# Editing a nanobody against a ChrR-like cupin

The target is a ChrR-like cupin domain-containing protein.

Target sequence: MPVTKEHREFHAIAMSGDGWQLPEGYKPGGGVDEKILSGSLDPEQRQGSRTRLLRFQPGVFTTKPFVHDYWEEVFLLEGDLTVGNDEEGNGGEAFVAPTYACRPPGVYHGPFKSEGGCLLLEIHYYDPA

Starting nanobody, numbered sequentially along the chain: QVQLQESGGGLVQPGGSLRLSCAASGRISRPDRMSWFRQAPGKEREFVAVAFGLVGYSFYADSVQGRFTVSRDDAKNTVYLQMNSLKPEDTAVYYCAIVTYEDGKIGNRYWGQGTQVTVSS

Backbone model:
Amino acid sequence: MPVTKEHREFHAIAMSGDGWQLPEGYKPGGGVDEKILSGSLDPEQRQGSRTRLLRFQPGVFTTKPFVHDYWEEVFLLEGDLTVGNDEEGNGGEAFVAPTYACRPPGVYHGPFKSEGGCLLLEIHYYDPA
Amino acid sequence: QVQLQESGGGLVQPGGSLRLSCAASGRISRPDRMSWFRQAPGKEREFVAVAFGLVGYSFYADSVQGRFTVSRDDAKNTVYLQMNSLKPEDTAVYYCAIVTYEDGKIGNRYWGQGTQVTVSS
Repeated sequence: MPVTKEHREFHAIAMSGDGWQLPEGYKPGGGVDEKILSGSLDPEQRQGSRTRLLRFQPGVFTTKPFVHDYWEEVFLLEGDLTVGNDEEGNGGEAFVAPTYACRPPGVYHGPFKSEGGCLLLEIHYYDPA
Repeated sequence: QVQLQESGGGLVQPGGSLRLSCAASGRISRPDRMSWFRQAPGKEREFVAVAFGLVGYSFYADSVQGRFTVSRDDAKNTVYLQMNSLKPEDTAVYYCAIVTYEDGKIGNRYWGQGTQVTVSS
């Protein structure tokens, strides 16, 4: 059976404490964390969907591009995000909330920097079988 | 031209509280963010807190998390910094800053003149 999301009505989202964790592929202590809102991915079966918040602290940048085998849709809810900085965090193209990106499987993206900090809503999913 | 005016600084004992204000005047488009920075004698200016205006999320420096609260009143183009449980290490000139956006890019940055906060036993 594919991984599915459970029904959950409107509820308050705690912006600190439980549920905020290091996302896969990010440096420990690097100032990026995530909160899973619903769902999960099964990379062995290439099934499922996941919705998360992703949060960059002010001044944080990453140095390597990202790539994955699932779809990624991203809405910048608050703050700013620069795409395509170099390994020292320089350069790239800056975007400010609100803005949106859609990334098909296999598309390289990033690295990323946030000068003022940012909050992203991200939806990850594999194509239906 | 945008002008920023800070107020609310002063002398306070450790454990005390102060509330800083910074009002923006002049022709200003929607600001992306309104921030507080501080500079202690002989040190570089450092980030303290930032308030955004879309969903209203805020970020804080680790050293002030849980003690300071940033807020904004967009009708008055004003940002506030509520500073509780003050420590001698918080002694600094506090500056507000506004960053605007144009055409999806970071626009102009404006700084205030600063207000002195002194925490002394």

All structures and outcomes here are computed predictions, not measurements, and real binding may differ.

## Trial 1: R33K

Following R33K, the binder is predicted to bind the target far more weakly. In CDR1, R33 forms salt bridges with target D80 and E115 and rests against E115 and G116. With lysine, the binder cannot be placed reliably, which suggests that positive charge alone does not replace arginine's broad, branched tip in this pose. R33 stays.

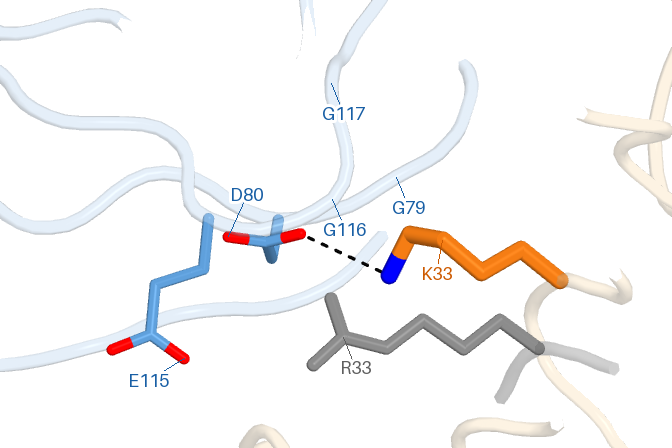
R33K near target D80, E115 and G116, with the old side chain gray, the new one orange and target residues blue. In every panel, a dashed line is a polar contact in that particular model; the text goes by what most predictions agree on, which may be fewer bonds.

## Trial 2: F59H

F59H leaves the nanobody a much weaker binder in the prediction. The CDR2 ring of F59 lies against target R55, Q57, P58, G117 and C118. Histidine is smaller and more polar, and may support this particular arrangement poorly, but no dependable complex emerges to show how. The starting design stands.

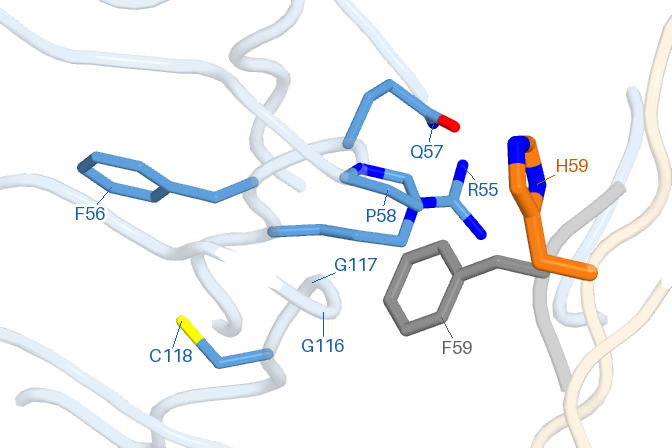
F59H beside target R55, Q57, P58 and C118.

## Trial 3: Y57S

In the Y57S mutant, predicted binding is enhanced. Y57, in CDR2, touches target M15, R55 and E78, hydrogen-bonding to R55 and, through its backbone, to E78. Serine keeps only the M15 contact, and the binder shifts: its F37 and V50 meet target P58, and its F47 reaches target Q57. Binder R33 loses its salt bridge to target D80, and binder F52 leaves target G79 and G116. The benefit probably comes from the new seating. Y57S is carried forward.

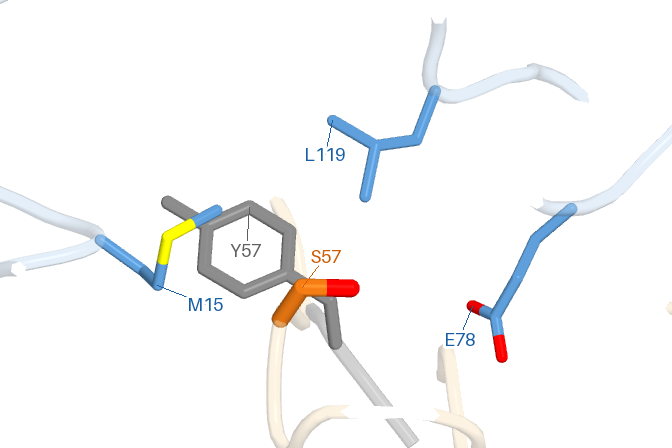
Y57S near target M15, E78 and L119, with the old binder laid onto the new pose.

## Trial 4: I106R

Following I106R, the binder is expected to bind far more weakly than the best design so far. I106, in CDR3, sits against target D80, A94 and E115. Arginine might seem a natural partner for the acidic pair, yet it yields no trustworthy pose, so contacts cannot explain the loss. The edit is dropped.

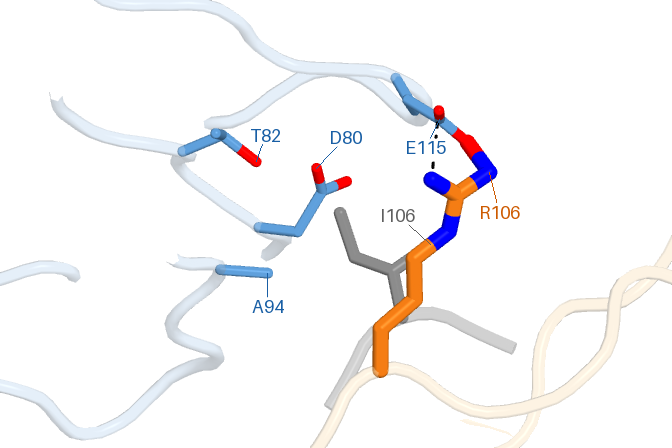
I106R beside target D80, T82, A94 and E115.

## Trial 5: R33S

R33S makes the nanobody a much stronger predicted binder. In the shifted pose, R33 merely leans on target G116, with no salt bridge. Serine keeps that contact and hydrogen-bonds to the G116 backbone, so a short polar side chain seems to fit better here.

Nearby, binder F52 regains target G79, binder L54 moves from target E78 to A97, and a backbone hydrogen bond to E78 passes from binder G53 to V55. Binder F59 loses touch with target D33. R33S joins Y57S in the best design so far.

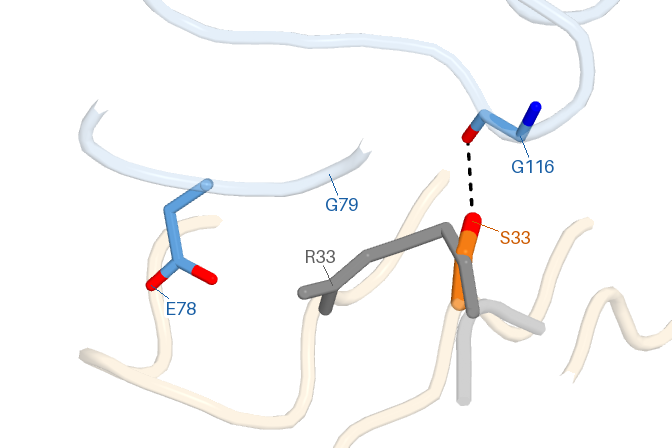
R33S beside target E78, G79 and G116.

## Trial 6: G104V

In the G104V mutant, computed binding is essentially preserved. G104, in CDR3, only grazes target V96, and valine brushes A94, F95 and V96 just as lightly. Binder S57 gains a hydrogen bond to target E78 without evident benefit. Position 104 seems too peripheral for the added bulk to matter, and glycine stays.

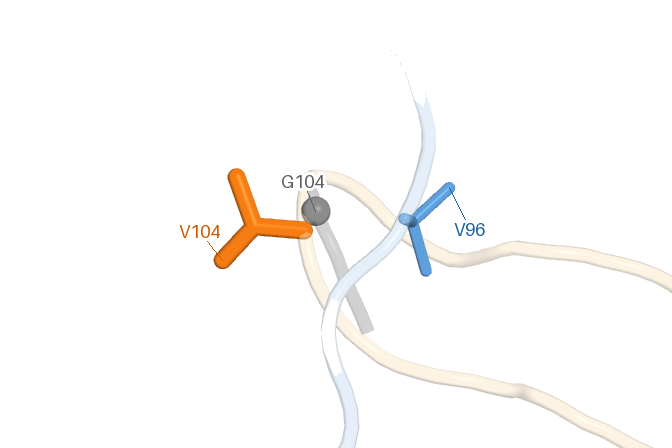
G104V near target V96.

## Trial 7: F52S

Following F52S, the binder is modelled as binding far more weakly. The CDR2 ring of F52 covers target E78, G79, G117 and C118, whereas serine hardly reaches E78. Binder G56 loses its backbone hydrogen bond to target E78, although binder S57 gains a hydrogen bond there. Glycines leave the target backbone open to a flat ring, and losing that fit probably explains the drop. F52 is retained.

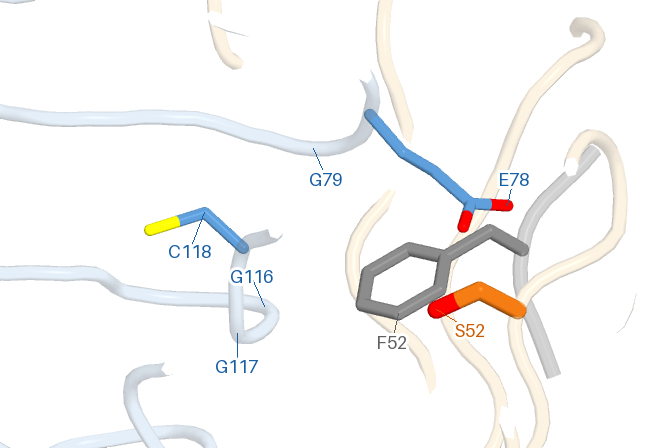
F52S beside target E78, G79, G117 and C118.

## Trial 8: F59H

F59H, now made on Y57S+R33S, leaves an about equally good binder in the prediction. Here F59 contacts target R55, F56 and Q57. Histidine loses F56, keeps the others and hydrogen-bonds to R55, plausibly an even trade. The contrast with trial 2 shows that an edit's effect can depend on the rest of the design. It is not adopted.

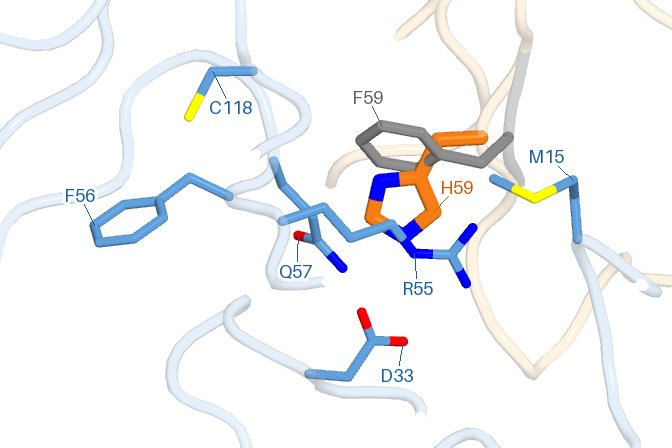
F59H beside target R55, F56 and Q57.

## Trial 9: S57E

With S57E, predicted binding is largely preserved. Glutamate retains serine's backbone hydrogen bond to target E78 and adds contact with target M15 and L119. That extra packing may be offset by bringing a negative charge near E78. Serine remains.

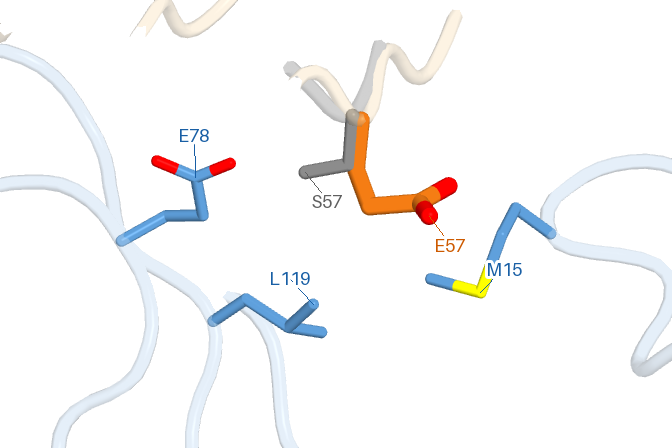
S57E among target M15, E78 and L119.

## Trial 10: G104F

Following G104F, the binder is expected to bind about as strongly as before. Glycine skims target V96, and even phenylalanine only skims V96 and P98. The hydrogen bond from binder S57 to target E78 appears again. A hydrophobic ring presumably offers little unless it becomes buried, and the edit is set aside.

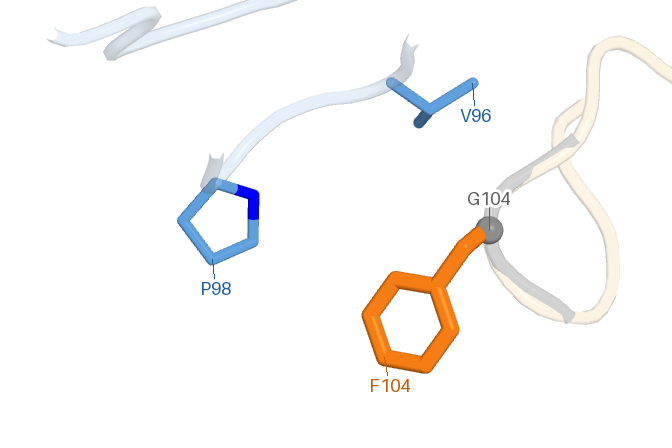
G104F near target V96 and P98.

## Trial 11: S33Y

S33Y leaves the nanobody a far weaker predicted binder. Serine touches target G116 and hydrogen-bonds to its backbone, while tyrosine does both with G79 instead. CDR2 is disturbed: binder F52 loses target G79, binder L54 loses target A97, and a backbone hydrogen bond to target E78 moves from binder G56 to G53. The large ring appears to crowd its neighbours, so S33 stays.

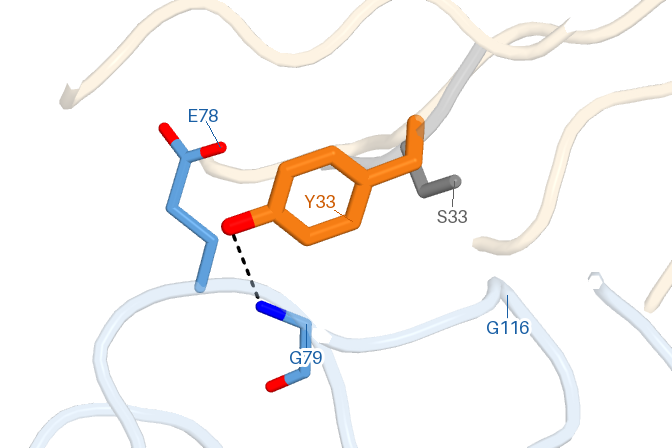
S33Y beside target E78, G79 and G116.

## Trial 12: Y101L

The Y101L mutant shows roughly unchanged binding in the model. Y101, in CDR3, lies on target G79, D80 and V96 and hydrogen-bonds to D80. Leucine keeps only V96. Binder D32 now meets target G79, though close to the like charge of D80, and binder S57 gains a hydrogen bond to target E78. These adjustments may compensate for the lost ring. The edit is not kept.

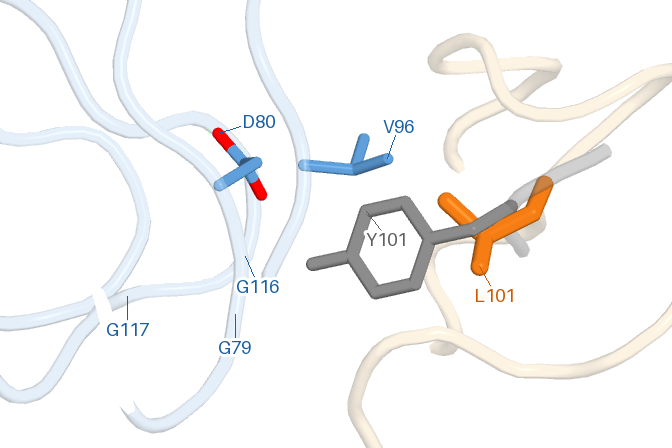
Y101L beside target G79, D80 and V96.

## Trial 13: V55I

Following V55I, the binder is predicted to bind more strongly. V55, in CDR2, rests on target E78 and makes a backbone hydrogen bond to it. Isoleucine preserves both and extends to target L77, while binder S57 gains packing and a hydrogen bond with E78. The extra carbon probably helps by reaching a hydrophobic neighbour while retaining valine's branched shape. V55I is carried forward.

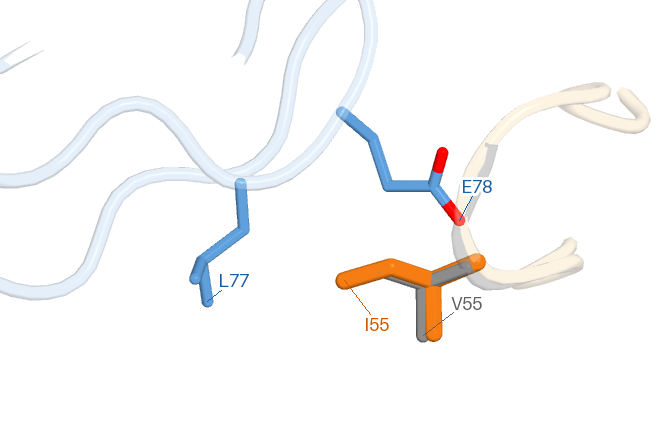
V55I beside target L77 and E78.

## Trial 14: R109H

R109H leaves a binder computed to be about as good as the best design so far. In CDR3, R109 forms a salt bridge with target E115. Histidine instead lies against E115 and hydrogen-bonds to it, suggesting that a polar partner can serve without a full charge. R109 is retained.

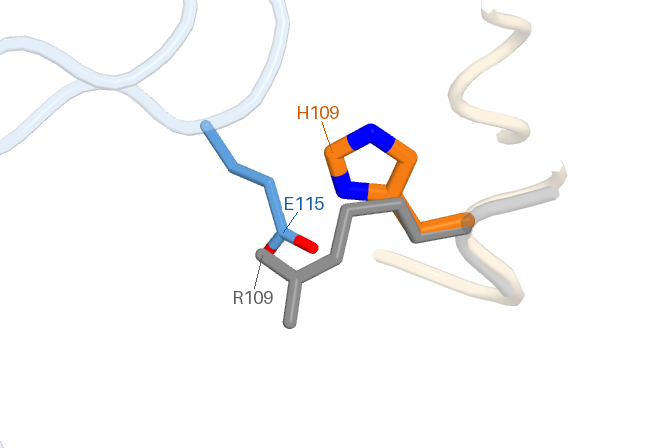
R109H near target E115.

## Trial 15: F52Y

In the F52Y mutant, predicted binding is diminished. Tyrosine keeps the ring's contacts with target E78, G117 and C118 and hydrogen-bonds to the C118 backbone, but loses G79. Binder S57 also stops packing against target E78. Accommodating the hydroxyl seems to cost more in fit than the new bond returns, and phenylalanine stays.

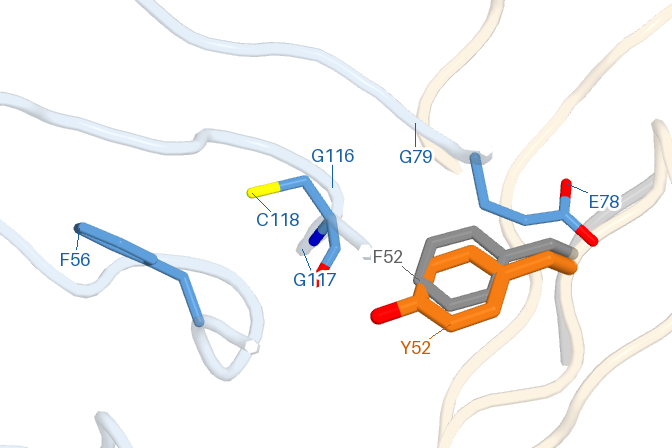
F52Y among target E78, G79, G117 and C118.

## Trial 16: I106K

Following I106K, modelled binding is about as strong as before. Lysine keeps isoleucine's contacts with target D80, A94 and E115 and forms a salt bridge to E115. However, binder R109 loses its own bridge to that residue, and binder S57 loses a hydrogen bond to target E78. One charge pair apparently just replaces another, so I106 remains. Why arginine fared so much worse in an earlier design is unclear.

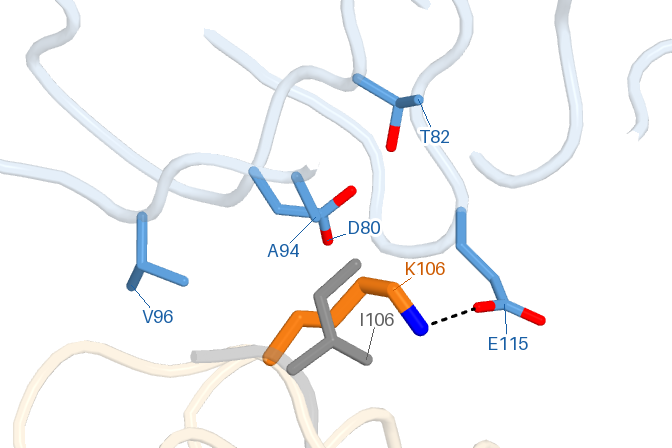
I106K beside target D80, A94 and E115.

## Trial 17: G104S

G104S leaves predicted binding about equally good. Serine, like glycine, makes only glancing contact with target V96. A small polar side chain thus does no more here than the hydrophobic ones, as would suit a position at the rim of the interface. Glycine stays.

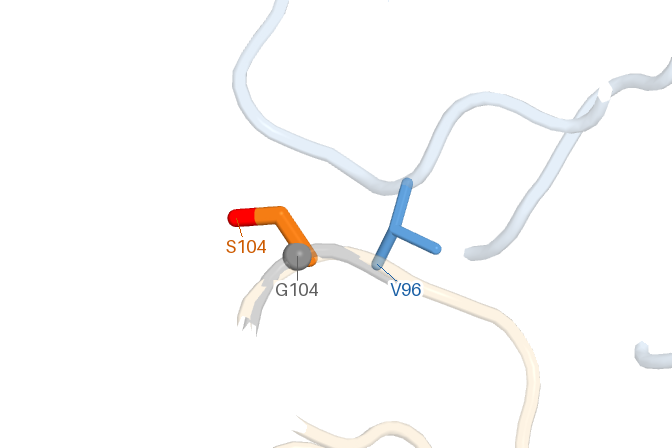
G104S near target V96.

## Trial 18: F52T

In the F52T mutant, expected binding is greatly diminished. Threonine touches and hydrogen-bonds to target E78 but gives up the ring's contacts with G79, G117 and C118. Binder G56 and S57 lose their backbone hydrogen bonds to target E78 while binder G53 gains one, and binder L54 slips from target A97 to E78. A small polar group seems unable to replace the ring's support of the loop. The edit is dropped.

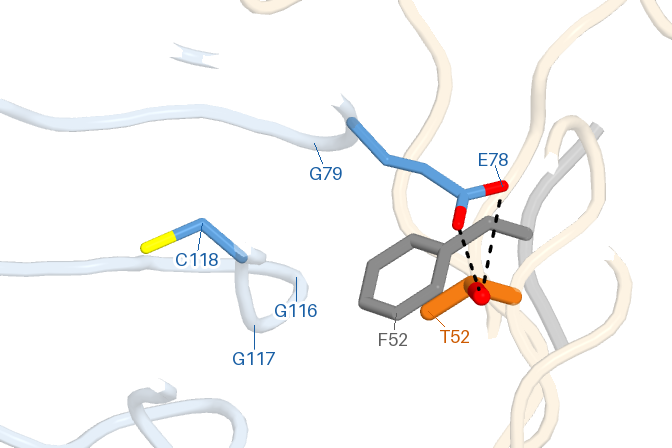
F52T beside target E78, G79, G117 and C118.

## The best design

The best design overall is Y57S+R33S+V55I. It is predicted to bind far more strongly than the starting nanobody, and its interface is modelled with confidence.

Final sequence: QVQLQESGGGLVQPGGSLRLSCAASGRISRPDSMSWFRQAPGKEREFVAVAFGLIGSSFYADSVQGRFTVSRDDAKNTVYLQMNSLKPEDTAVYYCAIVTYEDGKIGNRYWGQGTQVTVSS

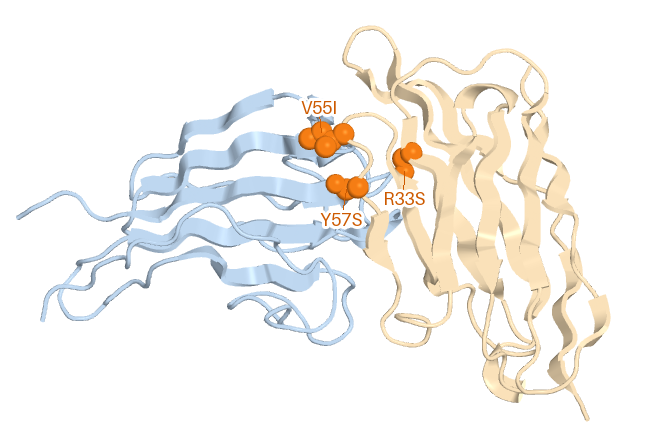
The whole final complex, with the target pale blue, the binder pale orange and side chains that differ from the start as orange spheres.

## What this target wants from a binder

The predictions favor an interface built around CDR2, where the backbone of binder residues 54 to 57 hydrogen-bonds to target E78. They favor phenylalanine at binder position 52, covering the surface around target G79 and G117, and isoleucine at 55, reaching target L77. Binder position 33 does best with a small serine that bonds to the target G116 backbone. At binder position 57, serine is preferred to tyrosine, and glutamate does about as well as serine.

Around this core, binder F37, F47, V50 and F59 cover target R55 to P58, while CDR3 meets target D80, V96 and E115. In the designs where they were tried, leucine at binder position 101, lysine at 106, histidine at 109 and every replacement at 104 are tolerated without predicted gain. Histidine at 59 is tolerated with Y57S+R33S, but not in the starting design.

The predictions argue against serine, threonine or even tyrosine at binder position 52, and against tyrosine at 33. Lysine at 33 and arginine at 106 also fare badly where tried, despite the acidic target residues nearby. Overall, they favor a close fit around target E78 and G79 over an added charge or hydrogen bond that disturbs it.